# Designing a minibinder against a bacterial GmrSD domain protein

The target is a bacterial protein containing a GmrSD restriction endonuclease domain.

Target sequence: MKRDNDRQTAIILSIETTFEIEHIYARNRNEKENSLTDARNVESLGNKALLEKRINIRASDYRFTDKKKYYEGFTNSKGQIKEGTGVVELLDLTATSADFTENDIIDRYKKMIDR

Its site combines strand residues (F19, E20, I21, K48, A49, L50), helical residues (including L13, E16, L45, V88, E89, Y109 and I113) and loop residues (including T17, T18 and G86). The 74-residue minibinder meets it with two helices.

Starting binder: SSLAAKFLSTQLKQLLSIANKLIKELVKRLIAEGKSDKEIKKAVADFHNNYIEPYFKEIFKKADEIEKIEEALQ

Modelled complex:
């Protein structure tokens, strides 16, 4: 039996799979906290990833320790499964890092541009 | 620097536009083939990790090269 809403499903999946630029250390967090010694680091490659829009919205401007569950996925209080990212590099980051601060931005930048 | 920043902004916009268009086309094709939601999401993640992520990194590497050239011209 064919589903009557295959076109609608295609549109929904396209929206859910659209990628945007994520600031791992949130831009507005630096503005409020003045926490980076060099504010230019917020715009560094070391602080950026491509991330599914649906997750980028959920992760919002939270600290990395709170963002991790949105990157990894979780089951909410209603029992609904909220899928994490398919971006392997971000999943590796959540698996190896407890937090994400300015030194982590600098270190990640160096790793990403080195051969 | 202004040249490196303009290059980065332009190239990232182009990458996102092209990648999202290709992902939409991939999704439409996989729906027509009868693939499940889970299979489609995995295919999109694989496409991103294998083809898009390397270009994302290369854009920043080229912006770094431009920055070094601008600094050398000071």

Nothing here is measured: the structures are predictions, and every outcome is computed from them. Each design mutates the incumbent, the best binder so far, and is compared with it.

## Design 1

Q: Binder L15 grazes target L50, and binder K24 rests against target S14. Does L15->R + K24->E make a weaker binder?

A: Yes, it is predicted to be weaker. Neither new residue keeps a steady contact, and losing these small supports may outweigh a new salt bridge from binder K57 to target E89.

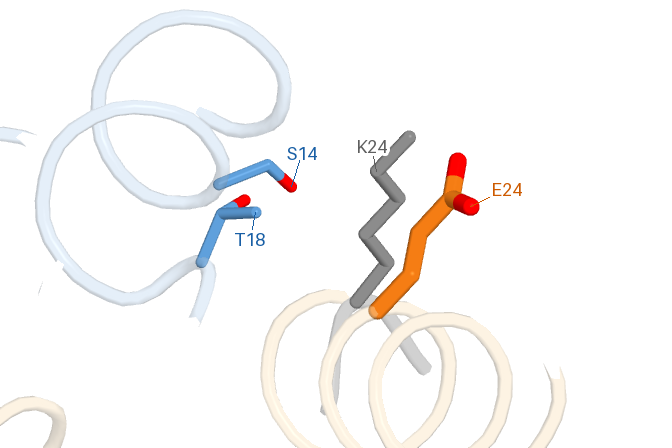
K24->E near target S14 and T18, with the old side chain gray, the new one orange and target residues blue. Here and below, any dashes link polar atoms that lie close in one sampled model; the text follows the consensus of the predictions, so the two can differ.

## Design 2

Q: Binder L16 lies against target F19, E20, I21 and L50, and binder K61 against target I113. What is the impact of L16->R + K61->V?

A: Predicted binding strength falls sharply, and the binder cannot be placed reliably. Arginine plausibly suits the largely nonpolar patch poorly, though V61 may contribute.

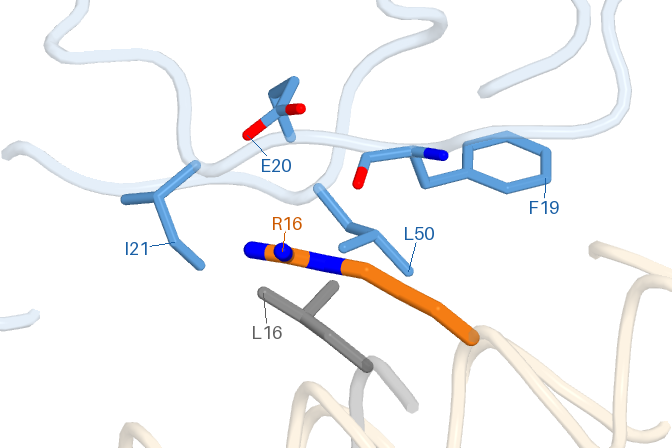
L16->R with target F19, E20, I21 and L50.

## Design 3

Q: Binder K24 touches target S14, and binder V44 touches target T17. Should we expect improvement from K24->H + V44->R?

A: No, expect a decline. H24 meets target L13. R44 keeps T17 and hydrogen-bonds to the target's E16 backbone, but sits near its positive R54. That repulsion, and binder K41's lost salt bridge to E16, may explain the drop.

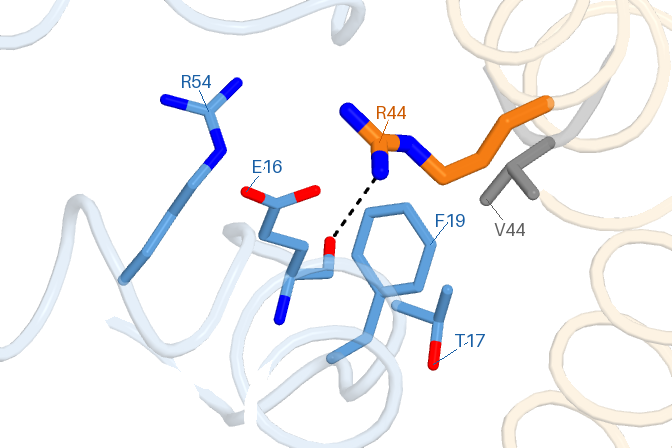
V44->R with target E16, T17, F19 and R54.

## Design 4

Q: Binder D37 contacts target L13, and binder F60 contacts target L45. Does D37->V + F60->I impair binding?

A: No, predicted binding is about the same, so the incumbent stays. V37 only brushes target T9 and L13, while I60 keeps L45 and reaches target M112. An aliphatic side chain apparently can replace the ring here.

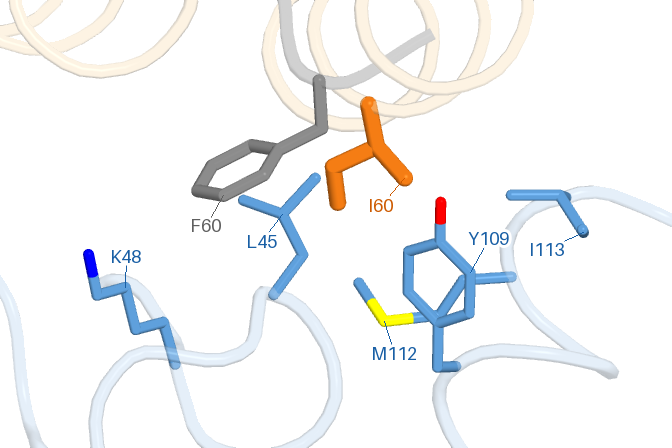
F60->I with target L45, K48, Y109, M112 and I113.

## Design 5

Q: Binder A45 sits against target G86, and binder F60 against target L45. Would A45->K + F60->K weaken the binder?

A: Yes, greatly, in a prediction that finds no trustworthy arrangement for the pair. Lysine could crowd the close approach to G86, put charge against nonpolar L45, or both.

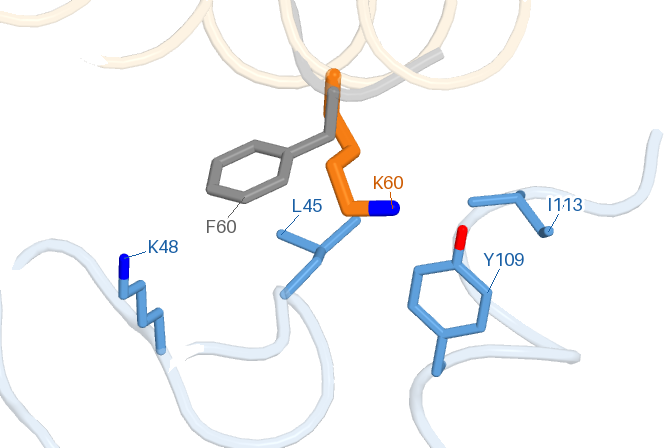
F60->K, laid onto the earlier design's pose, with target L45, K48, Y109 and I113.

## Design 6

Q: Binder S9 has no steady target partner, while binder H48 touches target F19, L50 and V87. How does S9->E + H48->V affect binding?

A: Predicted strength rises greatly, and this becomes the incumbent. E9 also has no steady partner. V48 keeps target F19, and binder F56 gains target I21. Replacing a polar ring with a compact nonpolar group may let the helix seat better, but neither mutation is tested alone.

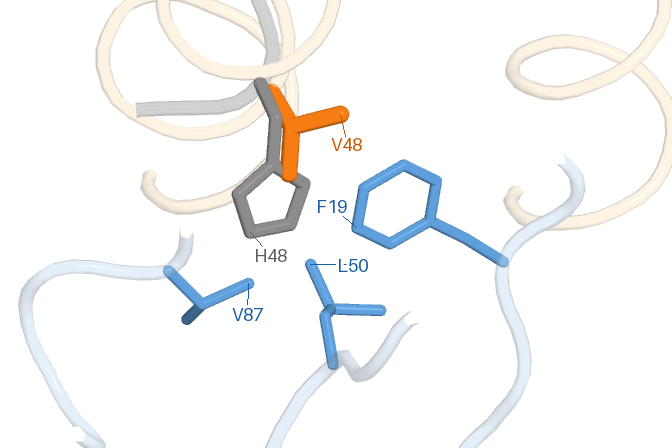
H48->V with target F19, L50 and V87.

## Design 7

Q: Binder I31 touches target T9, A10 and L13, and binder I52 touches target L50. If we introduce I31->S + I52->L, should the binder improve?

A: No, expect no meaningful change, and the incumbent stays. L52 keeps L50, while S31 loses its contacts and binder K41 loses its salt bridge to target E16. These lost interactions seem dispensable here.

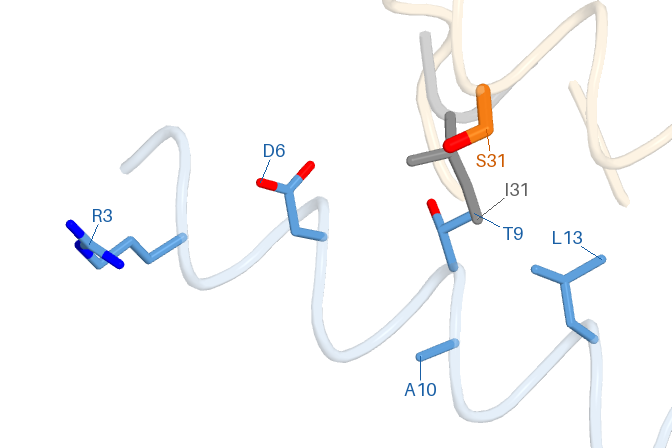
I31->S with target R3, D6, T9, A10 and L13.

## Design 8

Q: Binder L8 makes no lasting target contact, and binder V27 leans on target L13. Does L8->K + V27->A harm binding?

A: No, predicted binding improves, giving a new incumbent that also retains E9 and V48. K8 skims target E43, and A27 only skims L13. Binder K28 now meets L13, and binder D37 shifts to target I12. Alanine may allow this repacking, and lysine may complement E43, but their shares are unresolved.

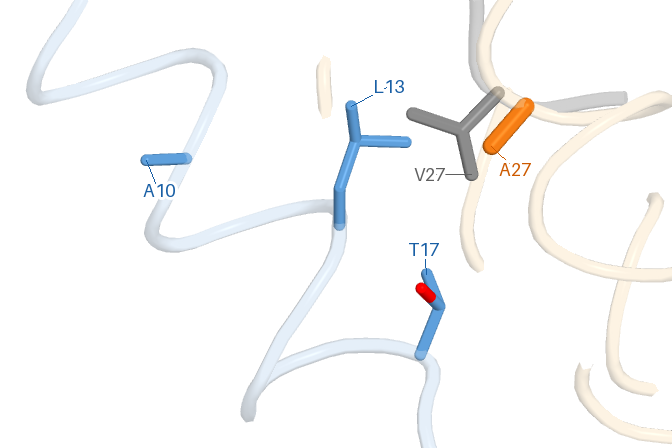
V27->A with target A10, L13 and T17.

## Design 9

Q: Binder I40 grazes target I12 and T17, while binder F56 nestles among target I21, L45, K48, A49 and L50. Is the binder weaker with I40->K + F56->H?

A: Yes, the prediction is weaker. K40 has no steady contact, and H56 loses A49 and L50. The smaller, more polar ring probably fills this hydrophobic patch less well.

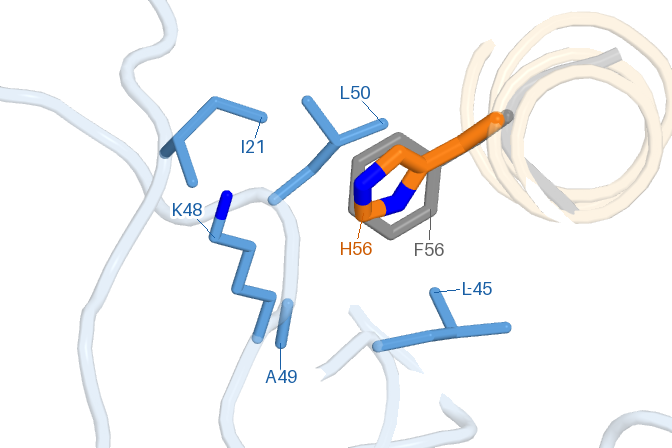
F56->H with target I21, L45, K48, A49 and L50.

## Design 10

Q: Binder I31 touches target R3 and L13, and binder F56 covers the target patch around I21 and L45. What does I31->L + F56->Y do?

A: Computed binding strength decreases. L31 moves to target T9. Y56 hydrogen-bonds to the target's K48 backbone and keeps its other neighbours except A49. The added bond does not ensure a gain, and the contacts leave the cause of the decline unclear.

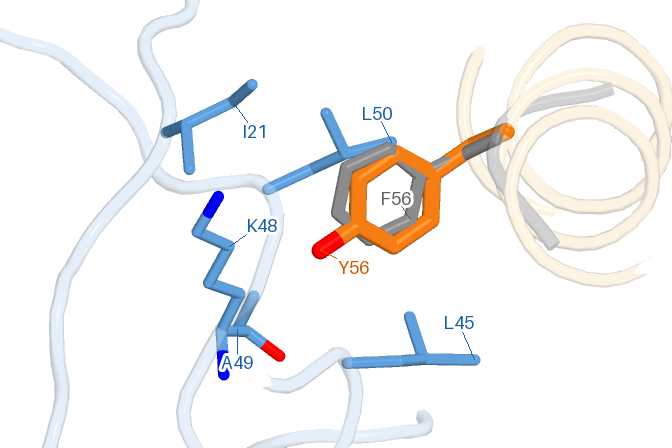
F56->Y with target I21, L45, K48, A49 and L50.

## Design 11

Q: Binder I23 contacts target T17 and F19, and binder F56 occupies the same hydrophobic patch. Should I23->S + F56->Y bring improvement?

A: No, expect about the same strength, so the incumbent stays. The binder docks differently, however: S23 just brushes F19, and Y56 lies against target R115. This tie therefore says little about tyrosine's fit in the original patch.

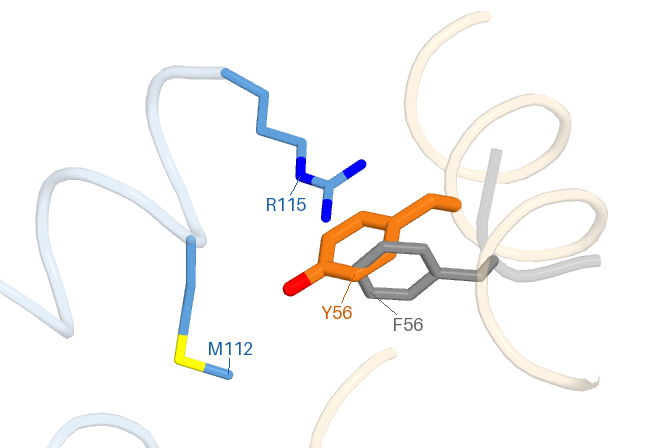
F56->Y, with the old binder laid onto the new pose, beside target M112 and R115.

## Design 12

Q: Binder G34, in a loop, has no steady partner. Binder N49 touches target V88 and hydrogen-bonds to the target backbone at G86 and V88. Does G34->W + N49->W impair binding?

A: Yes, predicted binding is badly impaired. W34 reaches target R3 and W49 reaches target E89, but the backbone hydrogen bonds vanish. Their loss is a likely cause, though replacing a loop glycine could also strain the binder.

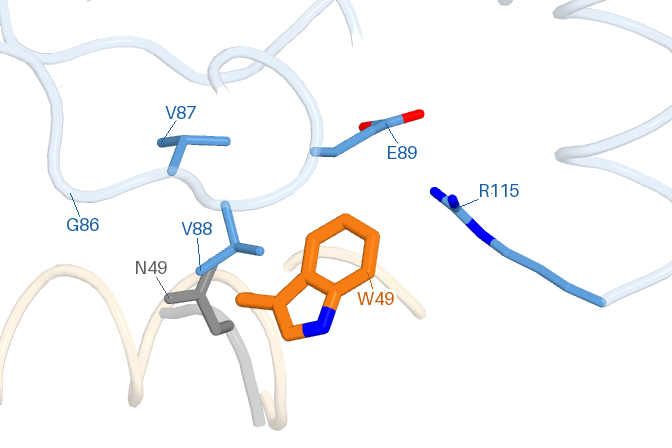
N49->W with target G86, V87, V88, E89 and R115.

## Design 13

Q: Binder A45 rests on target G86, and binder E53 touches target E89 despite their like charges. Does A45->D + E53->R give a weaker binder?

A: Yes, far weaker by prediction. The binder changes pose, and neither new residue holds a contact, so R53 forms no salt bridge with E89. As with lysine earlier, a larger, charged residue at 45 may not fit against G86.

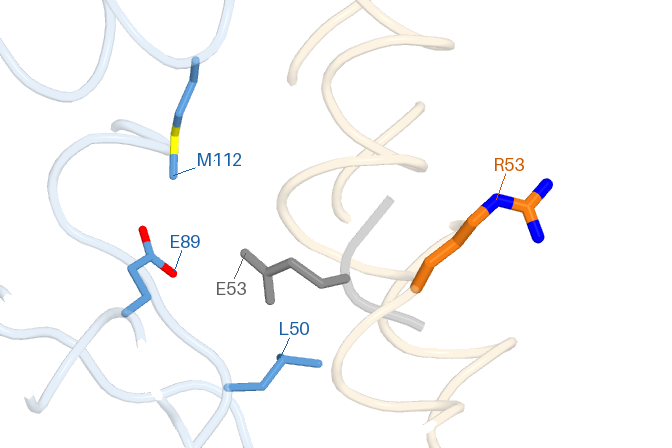
E53->R with target L50, E89 and M112.

## Design 14

Q: Binder N20 touches target T18 and hydrogen-bonds to the target's F19 backbone, while binder F60 contacts target L45 and K48. What is the effect of N20->I + F60->Y?

A: Predicted strength drops steeply. The binder sits differently, with neither new residue in steady contact. Isoleucine's side chain cannot hydrogen-bond, and tyrosine adds a hydroxyl near a nonpolar surface, so either could be responsible.

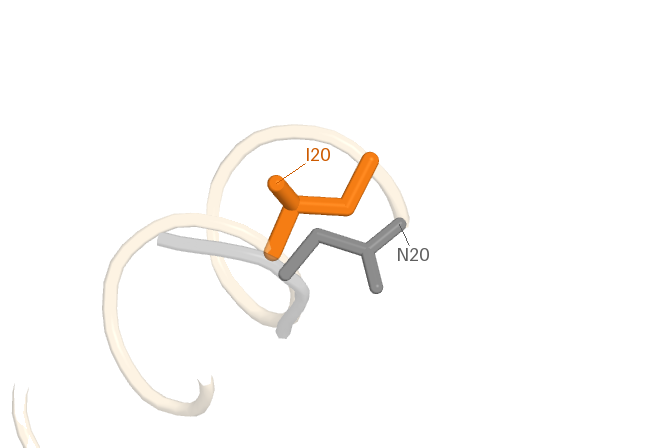
N20->I, with the old binder laid onto the new pose and no target residue close enough to draw.

## Design 15

Q: Binder L16 lies against target E20 and I21, and binder F56 against the patch that includes I21. Should we expect a gain from L16->A + F56->Y?

A: No, expect a large decline. A16 loses steady contact, while Y56 keeps target I21, L45 and L50. Other Y56 designs fare less badly, which suggests that leucine's bulk at 16 matters.

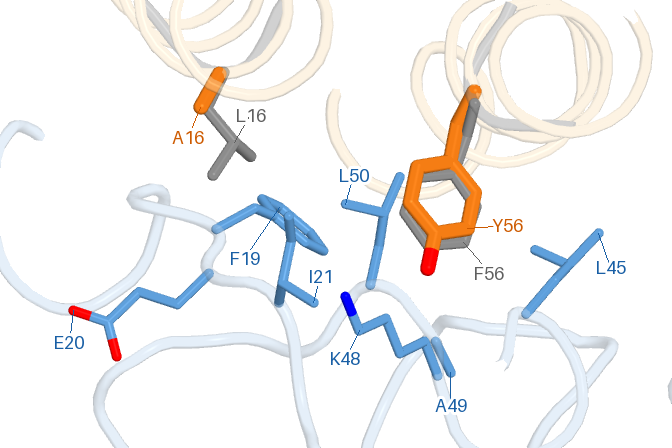
L16->A + F56->Y with target F19, E20, I21, L45, K48, A49 and L50.

## Design 16

Q: Binder N49 bonds to the target backbone at G86 and V88, and binder F60 touches target L45 and K48. Does N49->M + F60->R hurt binding?

A: Yes, severely according to the prediction, which yields no dependable placement. Methionine lacks asparagine's hydrogen-bonding amide, and arginine brings positive charge toward L45 and K48. Both may contribute.

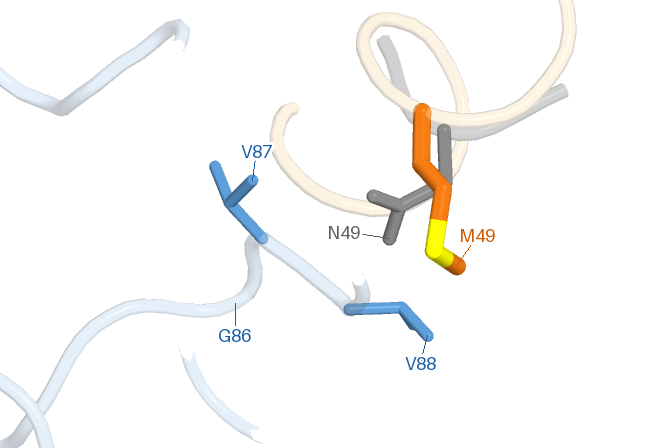
N49->M, laid onto the earlier design's pose, with target G86, V87 and V88.

## Design 17

Q: Binder I23 contacts target T17 and F19, and binder K24 grazes target L13 and T18. Is I23->S + K24->I a weaker binder?

A: Not weaker, just about equivalent in prediction, and the incumbent stays. S23 retains only faint contacts, while I24 settles on T18 and binder A27 gains T17, perhaps compensating.

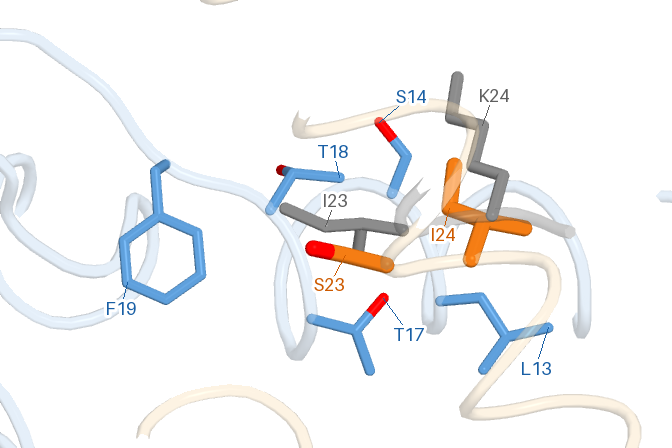
I23->S + K24->I with target L13, S14, T17, T18 and F19.

## What the target wants

The best binder is design 8, carrying L8->K + S9->E + V27->A + H48->V. Its interface is modelled with confidence, and it is predicted to bind far better than the start.

Final binder: SSLAAKFKETQLKQLLSIANKLIKELAKRLIAEGKSDKEIKKAVADFVNNYIEPYFKEIFKKADEIEKIEEALQ

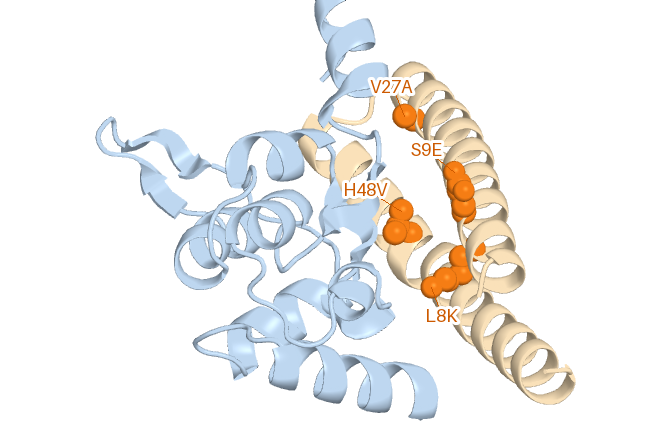
The final complex, with the target pale blue, the binder pale orange and side chains that differ from the start as orange spheres.

Because the mutations come in pairs, each position's preference is an inference. The predictions favor a hydrophobic center: binder L16 against target I21, compact V48 against target F19 and L50, F56 across target I21, L45 and L50, and phenylalanine or isoleucine at binder position 60 against target L45. They also favor binder N20 and N49, which hydrogen-bond to the target backbone at F19 and at G86 and V88, and small A45 against target G86. Binder A27 accompanies a gain, while positions 23, 31 and 37 appear more forgiving.

The predictions disfavor charge at binder positions 16, 44, 45 and 60, shrinking L16, and trading either asparagine for a hydrophobic residue. No design with a more polar ring at 56 or 60 improves on the incumbent.